Researcher: The target is a coenzyme F420-dependent N5,N10-methylene tetrahydromethanopterin reductase-like protein, or one domain of it: MVELGISTFGETTPLEKTGETYSHDERIRQLVKEIELADAVGLDVYGIGEHHREDFAVSAPEIVLAAGAVNTKHIKLTSAVSILSSMDPVRLYQQYTTIDALSNGRAEIMAGRGSFTESFPLFGYDLHDYEELFDEKLDMLLEIDKETNLKWDGHFTQSVDNKPVYPRPVQEDFPIWVATGGNVESTIKIAKKGLPIVYAIIGAGAHRFKPLVDAYRKVARNSGHDPKKTKVAAHSWGWIADDHDKAVEEYYHPTKVITDNIAKDRPHWSEMTKAQYLYSLTDEGATIVGDPKRVAEKIIKTIETLDLDRFFLHLPIGSMPHEDVLRAIELYGKEVAPIVRDYFAKKEENQSQD

The starting design is an 83-residue minibinder: MDELQELFDIARGRNFSEESYEALRDLLLADDFDYDSLTEKEKAMLNYVTTAFTFFDDGDDSFFFFFFFNGDPAAEALREALE

A model of the two together, with the target as the first chain:
Amino acid sequence: MVELGISTFGETTPLEKTGETYSHDERIRQLVKEIELADAVGLDVYGIGEHHREDFAVSAPEIVLAAGAVNTKHIKLTSAVSILSSMDPVRLYQQYTTIDALSNGRAEIMAGRGSFTESFPLFGYDLHDYEELFDEKLDMLLEIDKETNLKWDGHFTQSVDNKPVYPRPVQEDFPIWVATGGNVESTIKIAKKGLPIVYAIIGAGAHRFKPLVDAYRKVARNSGHDPKKTKVAAHSWGWIADDHDKAVEEYYHPTKVITDNIAKDRPHWSEMTKAQYLYSLTDEGATIVGDPKRVAEKIIKTIETLDLDRFFLHLPIGSMPHEDVLRAIELYGKEVAPIVRDYFAKKEENQSQD
Amino acid sequence: MDELQELFDIARGRNFSEESYEALRDLLLADDFDYDSLTEKEKAMLNYVTTAFTFFDDGDDSFFFFFFFNGDPAAEALREALE
């Protein structure tokens, strides 16, 4: 059965009606409440990103997830993503196995490079080492997960000579996912390692990822990996309100604010227009906004197109009023998710008769 | 690889089509395809192709383009090749 979840960055961009921002401490406390509601309404996974910018409240997603873990019963808790390139893999592992202990086996790591690079100078890393840092640290993380006693000869990391890393996960198969933006190199590397993969479907529509997903599955199988462990997930930006036109109208502002802030740092990126926003909501675009029925339909199409094992609706992008975020989460768990799950349950019943 | 050069030209021209997506899939799924055996130039070209196919709108490259250039070594190598 496909898993349905939320990812979020905990942004503190200006709200449309007031022009005001939530303080970082307010947004962090709101995130804990959002996790609790997502669990209460029966969503499968909640993910929080790591950022080192003024308009993002969360630089330590593991701490927020740990707070969520103690007040939830069923929801899986993941980074989305941990910026592995600028982290210590021993510390990262310990943080998430501690969440695993607190949650009685619900923690996950989603490792990635990150969309922003402010962490590199903060933690003393050189951007010229961007790919090599990630590759080495991923291998170190996997070695830590493989055996309690770590033996490691690092080039960009410390070397460790047969020293134990504690705690160990409650879960027998501790989930370590790798996120990618959609290039073939990372697709092949992740597949060869037999790791589950997460695609960022935020530019073009989901159908454009099918060549990469098919290549991932082929390479993983040809490398001898179990298809049950080589899972494929994706995330897309989105929003849910009771009324379709309301959802479309109100989500333009936070989408534009974030997109325009990103454009300030990029030489080729112009400011977003409303026409571009509306185009992103079509079947050719990646963004999923609407009432519960329309959101469920586009999620179903996304999952079917790529045969996904998990889908994250990223909500909100930017800042929305906290009460509106809580309503969107409620609609997702109570209205969208049942539609999606019923569709795939019926599909699985038909296939099992073969 | 003649197929890779064709896909690279399609990606540079933003001339995406269902046929081009199928051609990319066929390239990646070919029995004799081995990414590690590619030259560094071929790797950069293929990484550009796959990134372009997942981020660019048909004929318009202004929306969400930043994920293509956010520190990706293939994107940097390709920027150099395009100039």

What is the site like?

Modeller: The target offers nonpolar surface at Val184, Ile188, Pro211, Leu212 and Ala215, bordered by charged Glu185, Lys192, Arg208, Asp214 and Lys218. Binder helices 2 and 3 and their connecting loop cover it, while a phenylalanine-rich stretch reaches target Ile202 and Trp269. All structures and outcomes here are computed, not measured.

Researcher: The first trial is p.Phe63Thr, at a loop residue resting against target Met272 and Gln276. How does this variant bind compared with the starting design?

Modeller: It is predicted to bind about as well, so the start remains the current lead. Thr63 makes no lasting contact, and binder Phe64 leaves target Ile202, Gly203 and Trp237. Those particular contacts seem to contribute little.

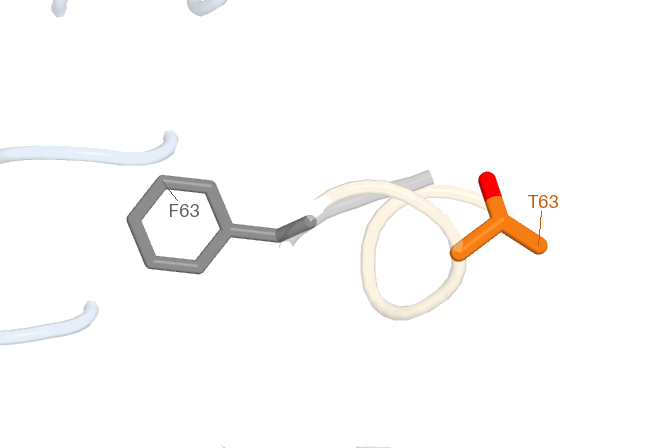
The p.Phe63Thr site, with the old binder overlaid on the new pose, shows the old side chain in gray and the new in orange; target residues, blue in close-ups, are too distant to draw. The close-ups each come from a single predicted structure, whose polar contacts are dashed; the text goes by what most predictions agree on, which may be fewer bonds.

Researcher: In the connecting loop, Tyr35 lies against target Val184, Glu185 and Ile188. Does p.Tyr35Phe tend to improve or spoil binding?

Modeller: It tends to improve predicted binding, and this variant becomes the current lead. Phe35 keeps the same partners, while binder Asn47 gains a hydrogen bond to target Glu185, and binder Thr50 one to the backbone of target Gly182. Removing the hydroxyl may make the ring easier to bury against valine and isoleucine.

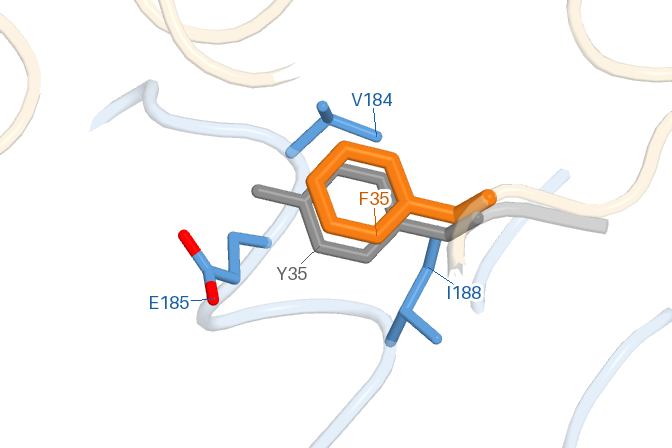
The p.Tyr35Phe site with target Val184, Glu185 and Ile188.

Researcher: Phe53, in helix 3, hydrogen-bonds through its backbone to target Arg208. How does p.Phe53Leu stack up against the current lead?

Modeller: Behind it in predicted binding, so the mutation is dropped. Leu53 keeps the backbone bond, but binder Leu24 loses target Pro211 and binder Phe35 loses target Val184. The larger ring may help hold the binder's helices in position.

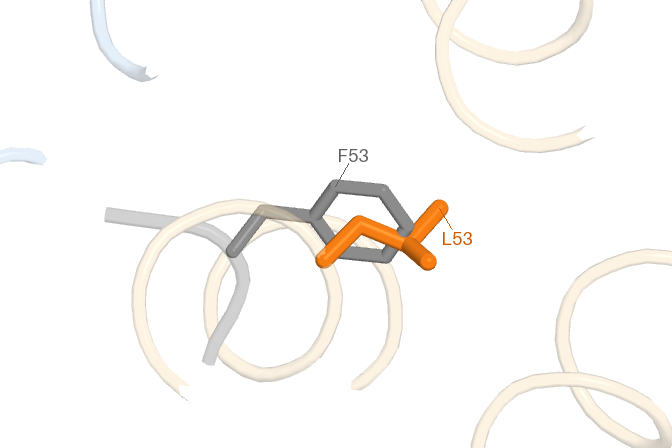
The p.Phe53Leu site, with no target residue near enough to draw.

Researcher: Leu46, also in helix 3, sits against target Val184. Does p.Leu46Glu favor binding or disfavor it?

Modeller: It strongly disfavors binding in the model, so leucine stays. Glu46 still touches Val184, but the binder shifts, and its Asn47 loses a hydrogen bond to that valine's backbone. Pressing a carboxylate against a nonpolar side chain probably strips away water without supplying a polar partner.

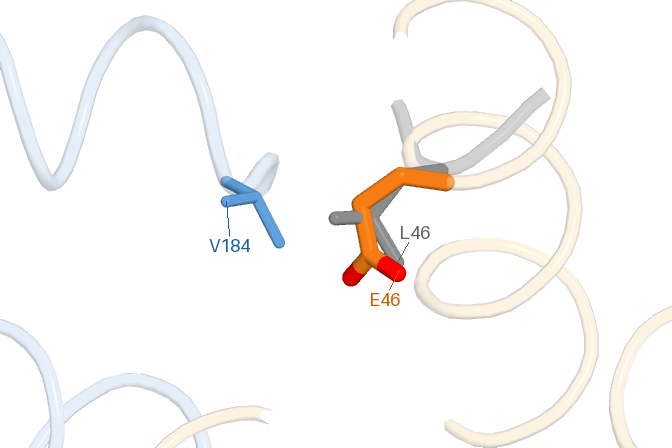
The p.Leu46Glu site with target Val184.

Researcher: Leu29, in helix 2, leans on target Asp214 and Lys218, and its backbone hydrogen-bonds to that lysine. How does p.Leu29Asp change affinity?

Modeller: It is expected to lower it, and is not kept. Asp29 retains the backbone bond but loses the packing, and the salt bridge from binder Arg25 to target Asp214 disappears. A short, acidic side chain probably covers less surface and repels Asp214.

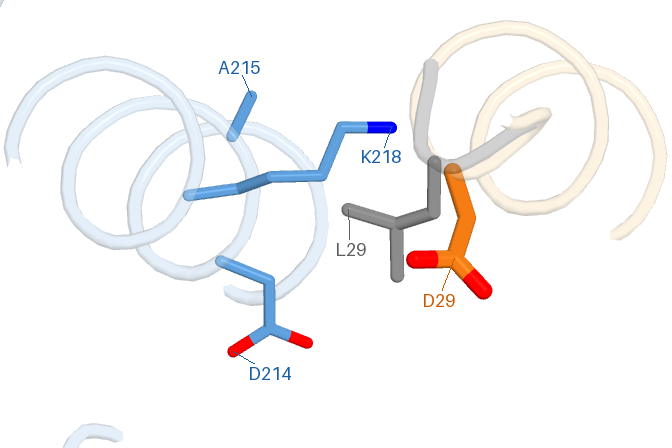
The p.Leu29Asp site with target Asp214, Ala215 and Lys218.

Researcher: Loop residue Asp31 only grazes target Lys218. Describe how the p.Asp31Ser variant binds compared with the current lead.

Modeller: It is modelled to bind much the same, so the lead stands. Ser31 also just brushes the lysine, suggesting that the negative charge adds little here.

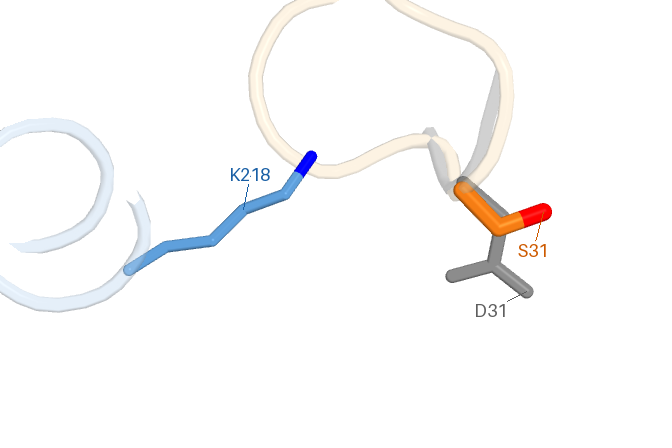
The p.Asp31Ser site with target Lys218.

Researcher: Asp58, in the loop after helix 3, forms a salt bridge with target Arg208 and lies near the like charge of target Glu284. Does p.Asp58Gly improve or spoil binding?

Modeller: It seems to do neither in the prediction, and aspartate stays. Gly58 gives up the bridge and only skims target Tyr279. The bridge may be worth little, or relief from repulsion may offset its loss.

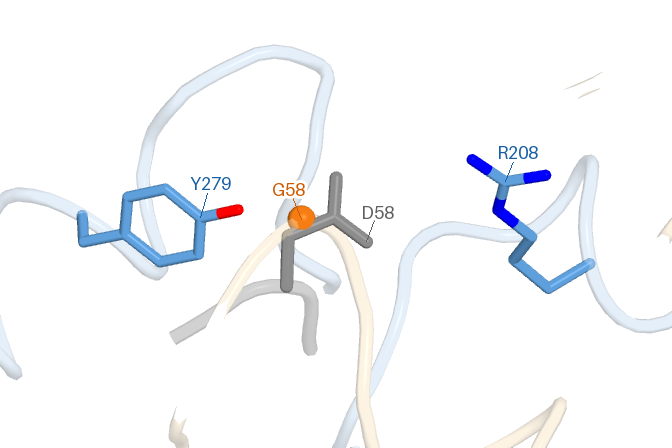
The p.Asp58Gly site with target Arg208 and Tyr279.

Researcher: Tyr21, in helix 2, lies along target Arg208 and hydrogen-bonds to it. How does p.Tyr21Asn stack up against the current lead?

Modeller: Ahead of it in predicted binding, so the current lead is now p.Tyr21Asn + p.Tyr35Phe. Asn21 hydrogen-bonds to the backbone of target His207 and fits against target Arg208 and Pro211. The shorter amide may sit more snugly, and a backbone partner is usually less mobile than an arginine side chain.

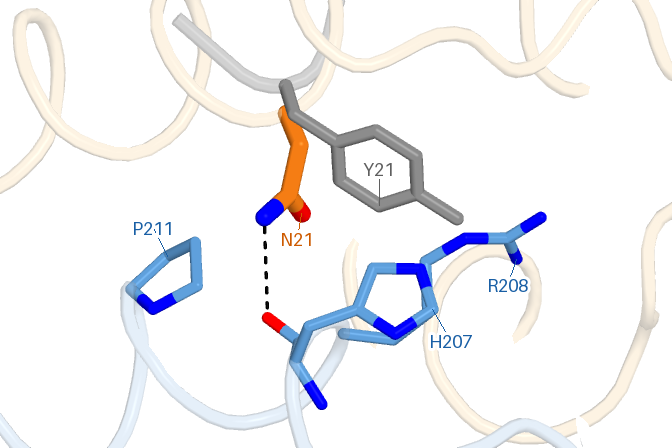
The p.Tyr21Asn site with target His207, Arg208 and Pro211.

Researcher: In this lead, Phe53 still makes its backbone hydrogen bond to target Arg208. Does p.Phe53Leu favor or disfavor binding here?

Modeller: It disfavors predicted binding again, so phenylalanine stays. This time Leu53 loses the bond and scarcely reaches target Ala204 and Arg208. Since leucine falls behind with or without that bond, a shaping role for the ring seems the likelier explanation.

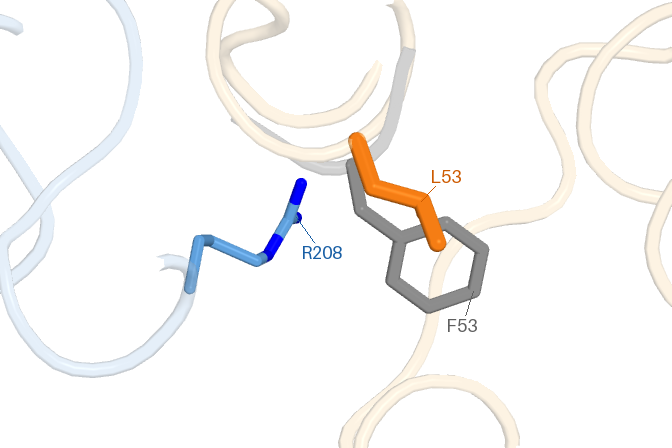
The p.Phe53Leu site with target Arg208.

Researcher: Leu29 still rests on target Asp214 and Lys218, with its backbone bonded to the latter. How does p.Leu29Met change affinity?

Modeller: It is expected to leave it about unchanged, and is not adopted. Met29 touches both residues but lacks the backbone bond. Aspartate keeps that bond yet falls behind, so uncharged bulk appears to matter more.

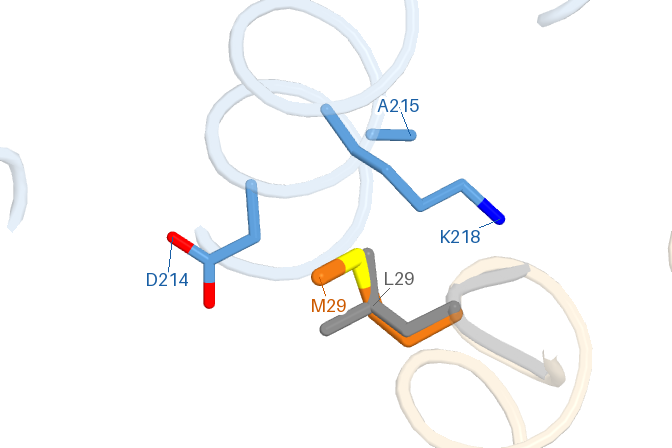
The p.Leu29Met site with target Asp214, Ala215 and Lys218.

Researcher: The mutation p.Asp58Ile replaces the loop aspartate paired with target Arg208. How does that variant bind compared with the current lead?

Modeller: About as tightly, by prediction, so nothing is carried forward. Ile58 makes only glancing contact with target Arg208 and Tyr279. As with glycine, the salt bridge looks dispensable.

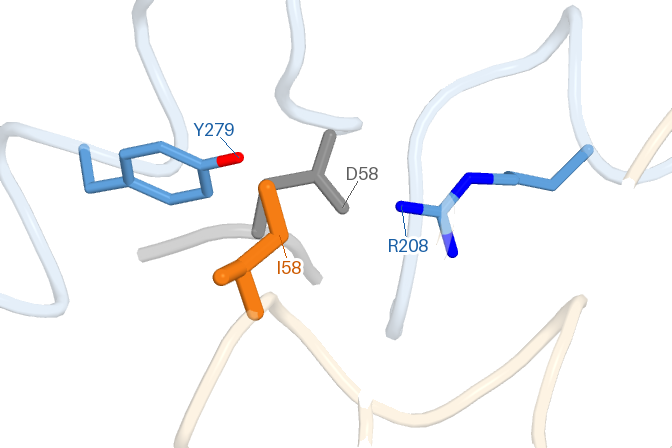
The p.Asp58Ile site with target Arg208 and Tyr279.

Researcher: Back at loop residue Asp31, with its faint contact to target Lys218, does p.Asp31Thr tend to improve or spoil binding?

Modeller: Neither, as modelled, and the lead is unchanged. Thr31 has no persistent target partner. Together with serine, this suggests a position on the fringe of the interface.

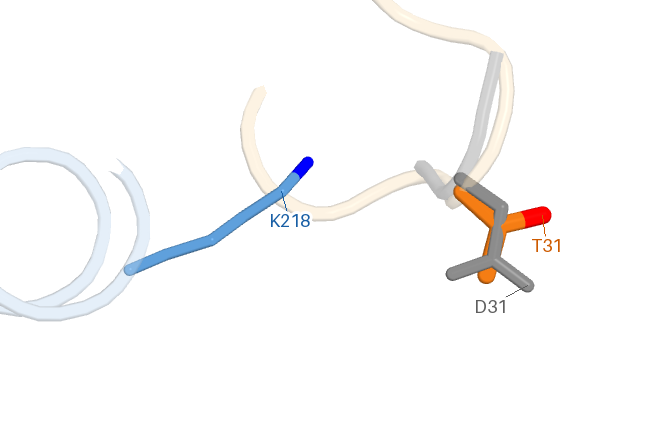
The p.Asp31Thr site with target Lys218.

Researcher: With p.Asp58Trp, a large aromatic replaces the aspartate that bridges to target Arg208. How does it stack up against the current lead?

Modeller: Roughly level in computed binding, so the lead holds. Trp58 settles against target Gln276, and binder Asp57 takes over the bridge to Arg208. Binder Thr54 and Phe56 lose backbone hydrogen bonds to the target, so gains and losses may cancel.

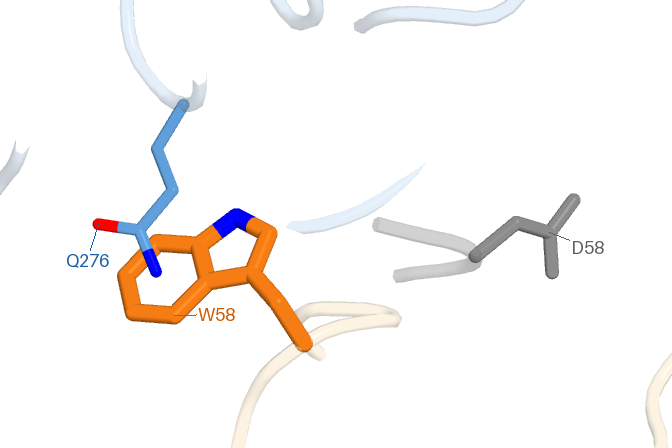
The p.Asp58Trp site with target Gln276, the old binder overlaid on the new pose.

Researcher: Loop residue Asp72 lightly brushes target Glu131 and Asn183. Does p.Asp72Ser favor binding or disfavor it?

Modeller: Neither, the prediction suggests, and aspartate stays. Ser72 holds no regular contact with the target, and there is probably little to lose here.

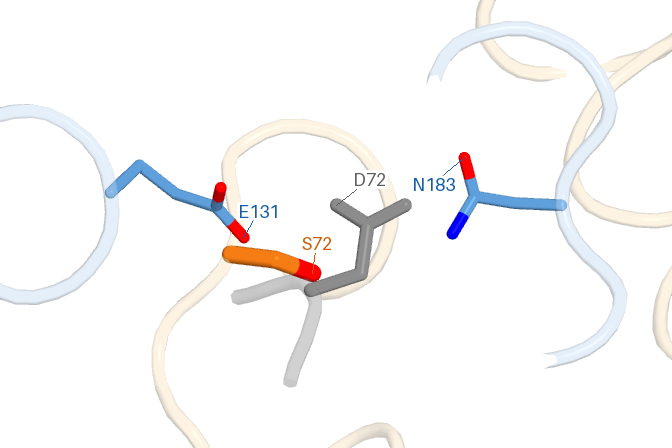
The p.Asp72Ser site with target Glu131 and Asn183.

Researcher: Arg79, in helix 5, has no stable contact with the target. How does p.Arg79Lys change affinity?

Modeller: Predicted affinity stays about the same, so arginine remains. Lys79 finds no lasting partner either, and although binder Phe63 loses target Trp269, exchanging positive residues outside the interface seems to matter little.

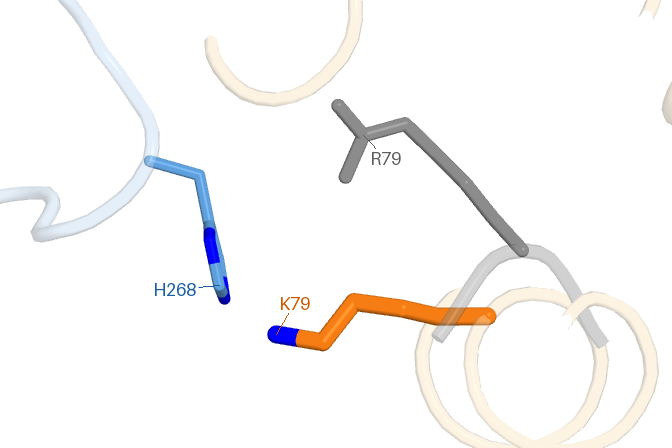
The p.Arg79Lys site with target His268.

Researcher: Which design is best overall?

Modeller: The one carrying p.Tyr21Asn + p.Tyr35Phe. It is predicted to bind far better than the start, and its interface is modelled with confidence. Its sequence is: MDELQELFDIARGRNFSEESNEALRDLLLADDFDFDSLTEKEKAMLNYVTTAFTFFDDGDDSFFFFFFFNGDPAAEALREALE

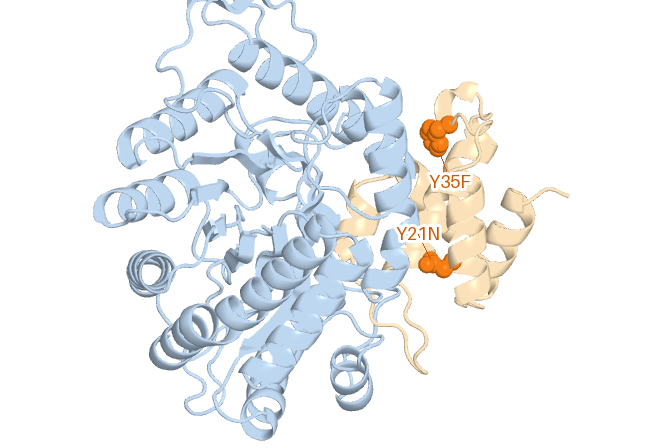
The whole final complex, with the target pale blue, the binder pale orange and the side chains of p.Tyr21Asn + p.Tyr35Phe as orange spheres.

Researcher: What does this target want from a binder?

Modeller: The predictions favor nonpolar cover over target Val184, with phenylalanine at binder position 35 and leucine at 46. They favor leucine or methionine at 29, against target Asp214 and Lys218, asparagine at 21 to reach the backbone of target His207, and phenylalanine at 53, perhaps for structural support.

The modelled interface also rests on binder Leu24 and Leu28 over target Pro211, on hydrogen bonds from binder Asn47, Thr50 and Thr54 to the target backbone, and on salt bridges from binder Arg25 and Asp36, though no trial tests those positions. The mutations tried at binder positions 31, 58, 63, 72 and 79 make little predicted difference, even when a salt bridge is removed. What the predictions argue against is leucine at 53 and an acidic residue in place of a packing leucine, at 29 and above all at 46.